# Side-chain replacements in a minibinder against UPF0235 protein A2Z13_02755

The site on the bacterial UPF0235 protein A2Z13_02755 posed a problem of mixed chemistry. Its strands and loops placed small nonpolar side chains among arginines and acidic groups, so a binder had to cover hydrophobic surface while accommodating charges that are costly to remove from water.

Target sequence: MTGTSAAFSVRVLPRSAREEVAGIAGDAVRIRLKAPAVENRANEALVRFLSRALGVPCGQVELLAGQRTRHKVVRIHGMSREEIFRRLGLEQPPDQAASLR

Starting 85-residue minibinder: SSSEEERREFVSIMDENGHLLDDAYDVLKGEPPESGMSREELARELRSLIRMFRRAVERASGEFRGIYKFYLAVAEEALRKLENQ

Predicted starting complex, target first:
């Protein structure tokens, strides 16, 4: 049975000491990556990180937007948004600007 | 179809404006924009971006609407900080 897909925002923090989920701000999941700010390397590291963190093949992780920026949008195929956030250890916060700090 | 068209529109909007969103986040953290854009220039660009995102929110489906609303909020808060400094 084909599953759902879901897109969500990611804020990449490059050149970090370790790769980890660093919380959520509004709708954006903050993810630390060791990769430098080089466009392709950050993108490749993000896909690998999410594949491992979510337990899905890399082919199910799609970078929809943000190839050249720290703000990216990712779609996961075969998993609901609720399940994605659960596996990342996140509670979806209120949809308000005040959480952006 | 229309879902594919909406995806392409979303990608285009984010590609064209992603650097402004990065600058907006720098402002929210109390840091100078990495782009080097002046406060005045960034405020002007953010006002234009806010108008575009408001329209995008109105037109978007549920998958992308939440994401547009989030980035609208980022731009609005950054503009508020710029105008209050």

The binder initially faced the target with helix 1, from Arg7 to Lys29, and helix 3, from Glu63 to Ala73. Each step modified the parent, meaning the best design so far, and was compared with it. All structures and binding outcomes were computed, and none came from an assay.

## Step 1: K29E+F70Q

K29E+F70Q made for a better predicted binder. Binder Lys29 had sat near the like charges of target Arg11 and Arg70, whereas Glu29 formed salt bridges with target Arg11 and Arg30. On helix 3, Phe70 had covered target Ala25 to Ala28 and Leu100, while Gln70 touched only target Asp27. Binder Tyr25 also gained a hydrogen bond to the backbone of target Gly26. Turning repulsion into attraction plausibly helped, although neither replacement was tested alone. Both were carried forward.

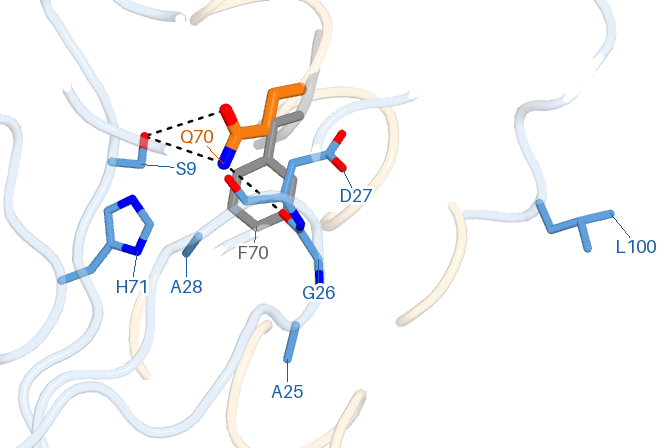
F70Q, with the old side chain in gray, the new one in orange, and target residues including Ala25, Gly26, Asp27 and Ala28 in blue. Only one of the repeated predictions is pictured each time, with dashes for its possible hydrogen bonds; the text follows the consensus of the predictions, so the two can differ.

## Step 2: H19E+D26E

With H19E+D26E, predicted affinity worsened. Binder His19 had rested against target Thr69, which Glu19 only grazed. Binder Asp26 had paired with target Arg11 and Arg70, but the longer Glu26 retained only Arg70, and binder Glu34 lost its own bridge to that arginine. The reach of the carboxylate may have mattered, as may the lost histidine packing. The parent was kept.

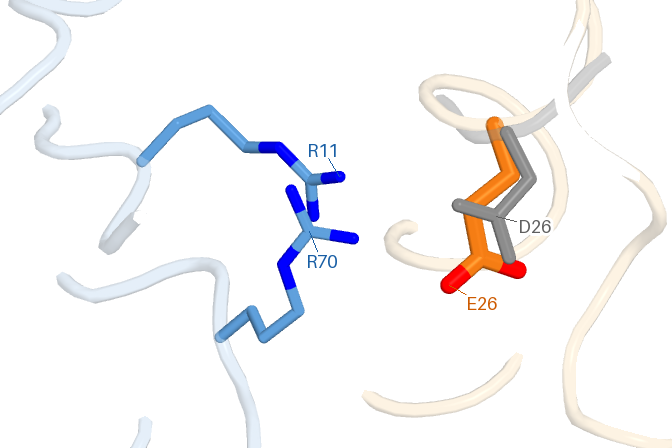
D26E beside target Arg11 and Arg70.

## Step 3: F10V+D22Y

With F10V+D22Y present, the binder's hold was predicted to loosen greatly. In the parent, Phe10 lay against target Val73, and Asp22 hydrogen-bonded to the backbone of target Arg70 and His71. The variant could not be placed reliably on the target, so its contacts offered no explanation, and it was discarded.

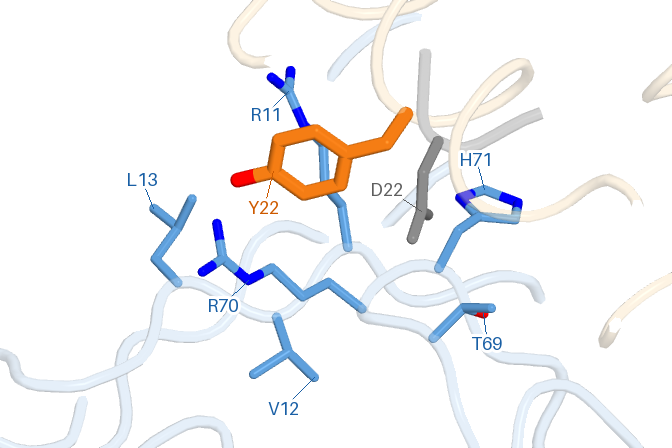
D22Y with target Arg11, Thr69, Arg70 and His71.

## Step 4: E29F+E34L

E29F+E34L was predicted to be strongly detrimental to binding. Binder Phe29 gave up the glutamate's bridges to target Arg11 and Arg30 for contact with target Ala25 and Gly26. In the binder's loop, Leu34 lay against target Arg70 but could no longer pair with its charge. Nonpolar contact seemed a poor substitute for these ion pairs, even with a new bridge from binder Glu31 to target Arg11. Neither replacement was kept.

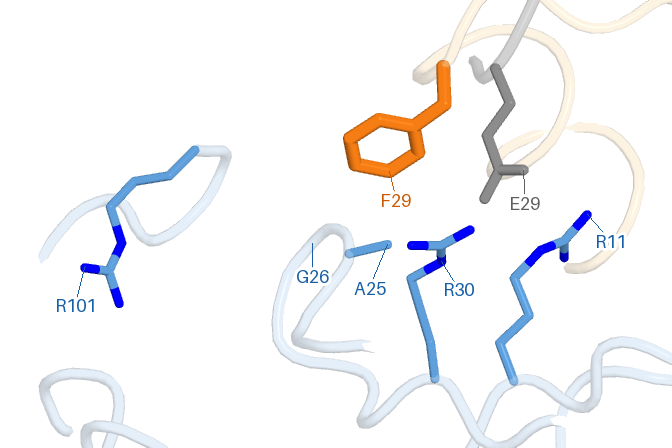
E29F among target Arg11, Ala25, Gly26 and Arg30.

## Step 5: Y25M

Y25M made for a much worse predicted binder and was dropped. Binder Tyr25 had contacted target Arg11, Gly26, Ala28 and His71 and hydrogen-bonded to the Gly26 backbone. Methionine reached only target Arg11 and His71. A flexible thioether apparently could not span this patch as the rigid phenol had.

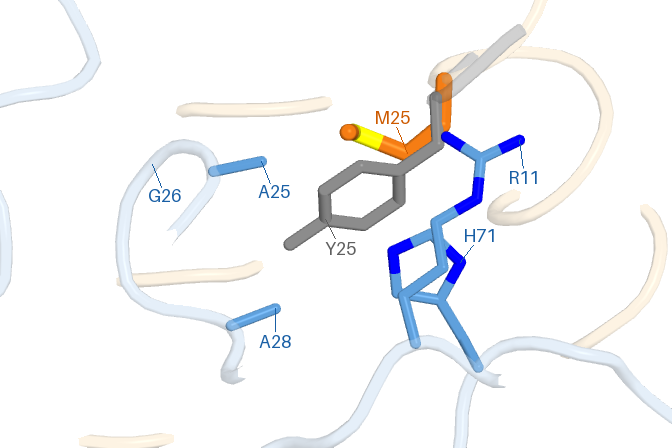
Y25M with target Arg11, Gly26, Ala28 and His71.

## Step 6: Y25W+Y71L

After Y25W+Y71L, computed affinity declined. Binder Trp25 covered target Arg11, Ala25, Gly26 and Ala28, but lacked the backbone hydrogen bond and the contact with target His71. On helix 3, Leu71 still touched target His71 but lost the tyrosine's hydrogen bonds to it and to target Ser9. Removing either hydroxyl could have contributed. The parent stood.

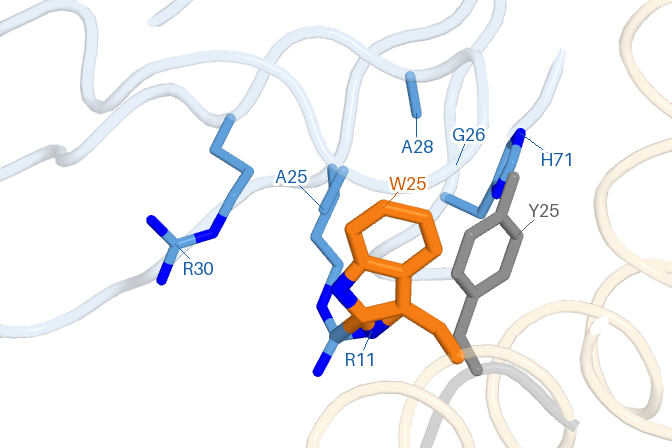
Y25W alongside target Arg11, Ala25, Gly26 and Ala28.

## Step 7: E63R

E63R was expected to loosen the binder's hold sharply. Glu63, on binder helix 3, had formed a salt bridge with target Arg75, whereas Arg63 lay against target Leu100. Binder Tyr25 also lost its hydrogen bond to target Gly26. Charge reversal probably cost more than was recovered by new packing on target Leu100, including that from binder Phe64 and Ile67. Glu63 was retained.

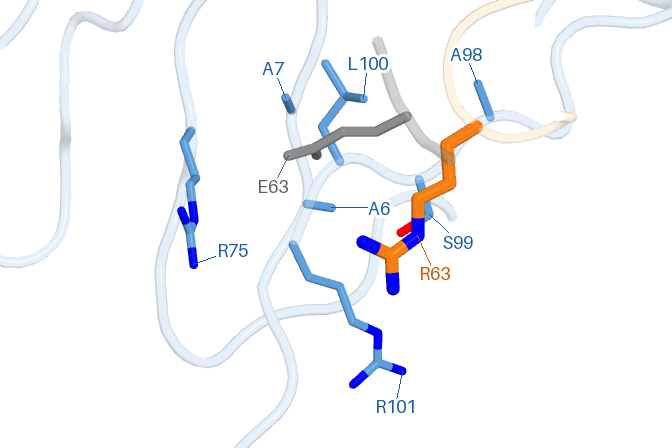
E63R with target Ala7, Arg75 and Leu100.

## Step 8: Y25E

Relative to the parent, Y25E was modelled as highly unfavorable for binding. Binder Glu25 gained a salt bridge to target Arg11 but surrendered the tyrosine's contacts with target Gly26, Ala28 and His71, and binder His19 came off target Thr69. Complementary charge appeared insufficient where a ring had covered a broad surface. The replacement was set aside.

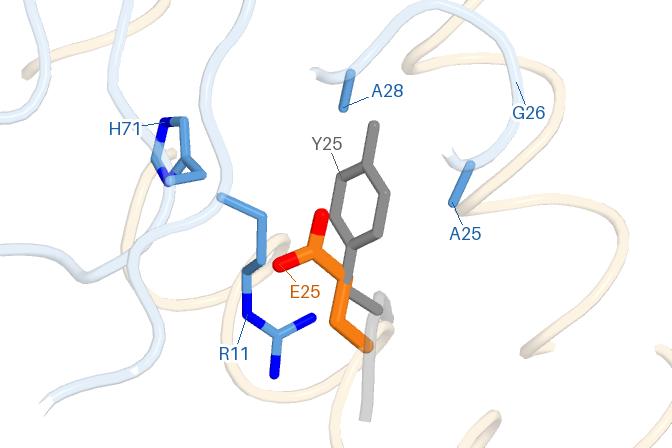
Y25E near target Arg11, Gly26, Ala28 and His71.

## Step 9: E29Y+E63I

E29Y+E63I yielded a far poorer predicted binder. Binder Tyr29 lay against target Arg11 and Ala25, and binder Ile63 against target Ala7 and Arg75, but the glutamates' bridges to target Arg11, Arg30 and Arg75 were gone. Binder Tyr25 also moved its hydrogen bond from target Gly26 to Asp27. Covering arginines without pairing their charges was a likely cost, and the parent was kept.

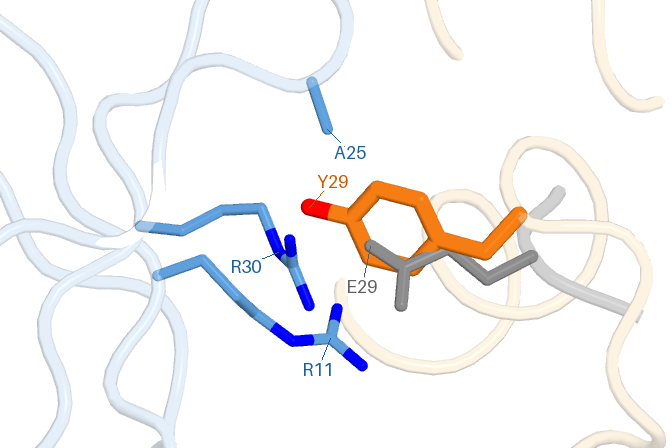
E29Y beside target Arg11, Ala25 and Arg30.

## Step 10: D22S

With D22S, predicted affinity improved. Binder Asp22 had leaned on target loop residues Thr69 and Arg70 and bonded to the backbone of target Arg70 and His71. Ser22 instead hydrogen-bonded to Arg11 on a target strand, including through a backbone interaction. Binder Tyr25 switched its hydrogen bond from target Gly26 to Asp27, and binder Ile67 regained contact with target Ala7. A small, neutral hydroxyl side chain may have let helix 1 settle against the strand at a lower desolvation cost. This variant became the parent.

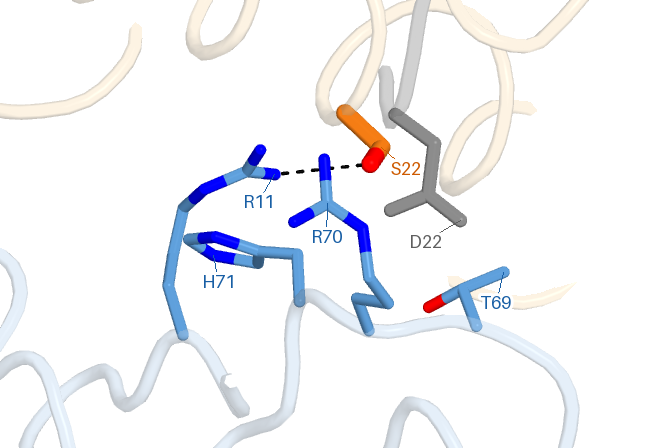
D22S with target Arg11, Thr69, Arg70 and His71.

## Step 11: R7K+Y25N

With R7K+Y25N present, the modelled hold weakened greatly. Binder Arg7 had paired with target Glu62 and touched Leu64, though close to the like charge of target Arg75. Lysine preserved that positive charge, while Asn25 removed the binder's ring from the patch around target Arg11 and His71. No dependable binding geometry emerged, leaving the cause unresolved, and both replacements were dropped.

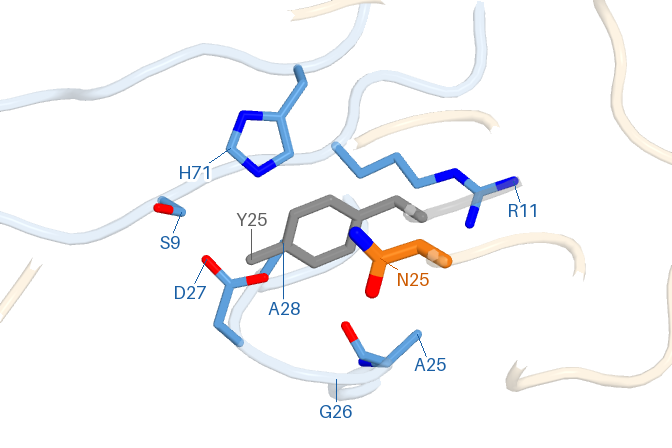
Y25N among target Arg11, Ala25, Asp27, Ala28 and His71.

## Step 12: L28F

L28F was predicted to benefit binding. Leu28, on binder helix 1, had scarcely reached target Gly26, whereas Phe28 packed against target Ala25 and Gly26 with no other contacts changing. Such small residues leave the backbone exposed, which probably suited a larger, flat ring. L28F joined K29E, F70Q and D22S in the parent.

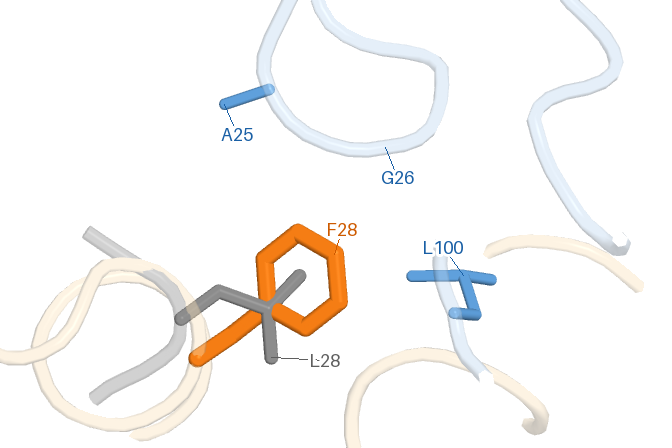
L28F with target Ala25, Gly26 and Leu100.

## Step 13: Y25L

Y25L made for a much weaker predicted binder and was not kept. The parent's Tyr25 contacted target Arg11, Ala25, Ala28 and His71 and hydrogen-bonded to target Asp27. The leucine variant's placement was too uncertain to assign contacts, but, as with methionine, hydrophobicity alone seemed inadequate.

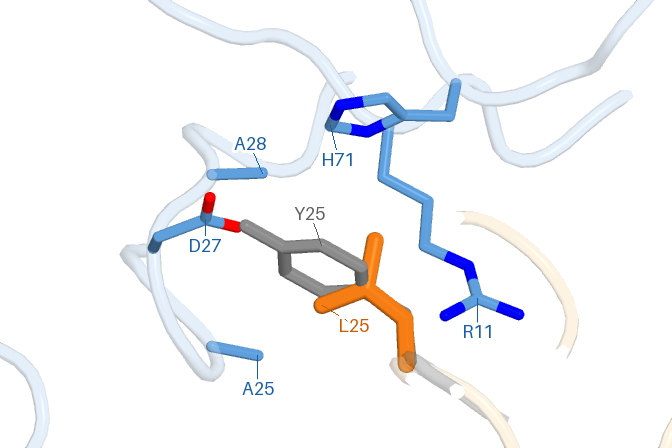
Y25L near target Arg11, Ala25, Asp27, Ala28 and His71.

## Step 14: Q70N

After Q70N, computed affinity was roughly maintained. Binder Asn70 preserved the glutamine's contact with target Asp27 and added target Gln96, while binder Ile67 lost touch with target Ala7. This helix 3 position appeared to tolerate either amide length. With no clear gain, Gln70 stayed.

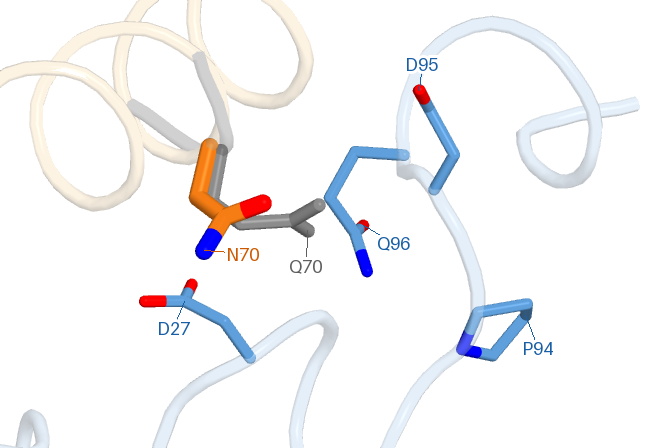
Q70N beside target Asp27 and Gln96.

## Step 15: Y25V

Y25V was expected to slacken the binder's hold severely. No reliable complex was obtained, so the new contacts were unknown. Short, branched valine presumably could neither span target Arg11, Ala28 and His71 nor replace the hydrogen bond to target Asp27. The parent kept its tyrosine.

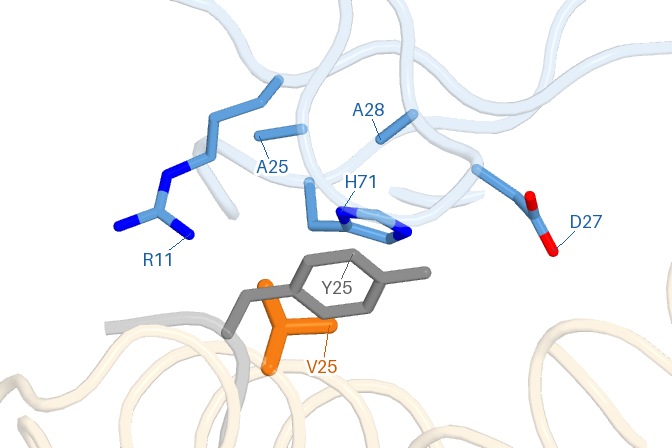
Y25V with target Arg11, Asp27, Ala28 and His71.

## Step 16: G18W

G18W was predicted to be very harmful to binding. Binder Gly18 had only brushed target Thr69. Trp18 packed against it, but binder Ser22 lost its backbone hydrogen bond with target Arg11. The bulky indole, one helical turn from the serine, may have propped helix 1 away from the strand. Glycine was retained.

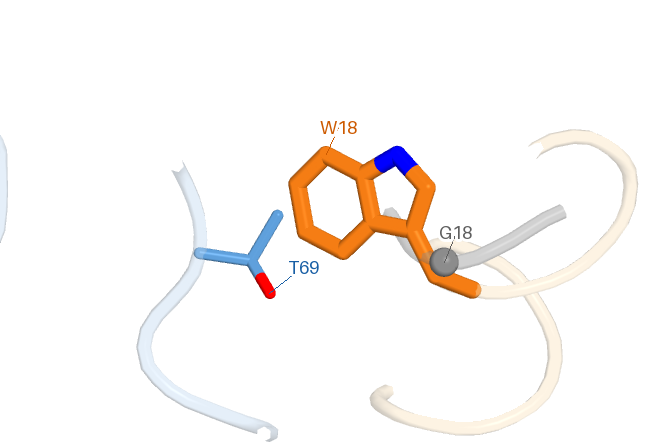
G18W next to target Thr69.

## Step 17: F10V+D26G

F10V+D26G gave a far worse predicted binder and was discarded. Binder Val10 touched target Ala65 rather than Val73, and binder Gly26 forfeited the aspartate's bridges to target Arg11 and Arg70. Binder Tyr71 also lost its hydrogen bond to target His71. Reduced packing, missing ion pairs and a more flexible helix were all plausible causes that this step could not separate.

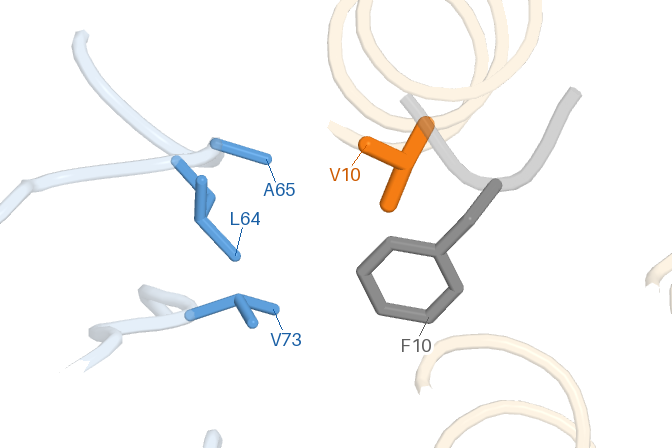
F10V with target Leu64, Ala65 and Val73.

## Step 18: E63R

With E63R, now on the parent carrying Ser22 and Phe28, predicted affinity fell steeply. The bridge to target Arg75 disappeared, binder Arg63 found no stable partner, and binder Ile67 left target Ala7. A large loss in both backgrounds supported a preference for negative charge opposite target Arg75. The parent was unchanged.

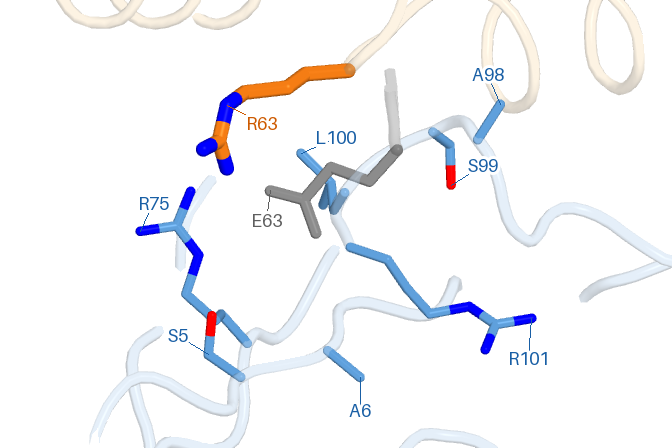
E63R alongside target Ala6, Arg75 and Leu100.

## D22S+L28F+K29E+F70Q and the preferences of the site

The best design overall carried D22S+L28F+K29E+F70Q. It was predicted to bind far better than the starting design, and its interface was modelled with confidence.

Final sequence: SSSEEERREFVSIMDENGHLLSDAYDVFEGEPPESGMSREELARELRSLIRMFRRAVERASGEFRGIYKQYLAVAEEALRKLENQ

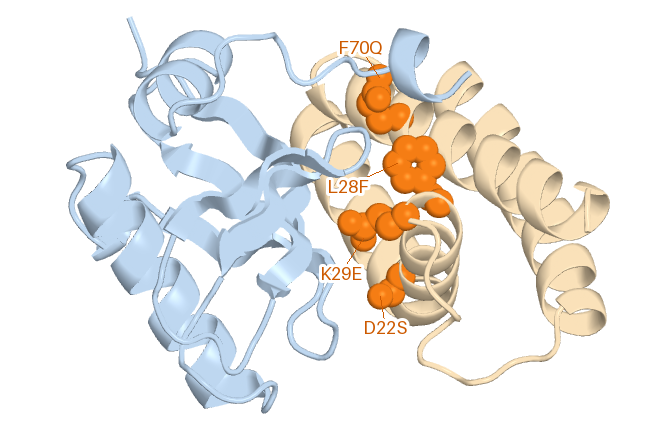
The whole final complex, with the target in pale blue, the binder in pale orange, and the side chains changed by D22S+L28F+K29E+F70Q as orange spheres.

The predictions favored acidic binder residues opposite the target's arginines: Asp26 facing Arg11 and Arg70, Glu29 facing Arg11 and Arg30, Glu34 facing Arg70, and Glu63 facing Arg75. The evidence was most direct for Glu63, since the others were changed only in pairs.

On binder helix 1, they favored tyrosine at position 25, combining a broad ring with a hydrogen-bonding hydroxyl, a small serine at 22 to engage target Arg11, and phenylalanine at 28 over target Ala25 and Gly26. Binder Phe10 against target Val73, and binder Tyr71 bonded to target Ser9 and His71, also seemed worth preserving, though neither was tested alone. Either glutamine or asparagine served at binder position 70.

The changes to avoid in the binder, as predicted, were a bulky residue at position 18, a nonaromatic residue at 25, a positive charge at 63, and the exchange of salt bridges for nonpolar contact with the target's arginines.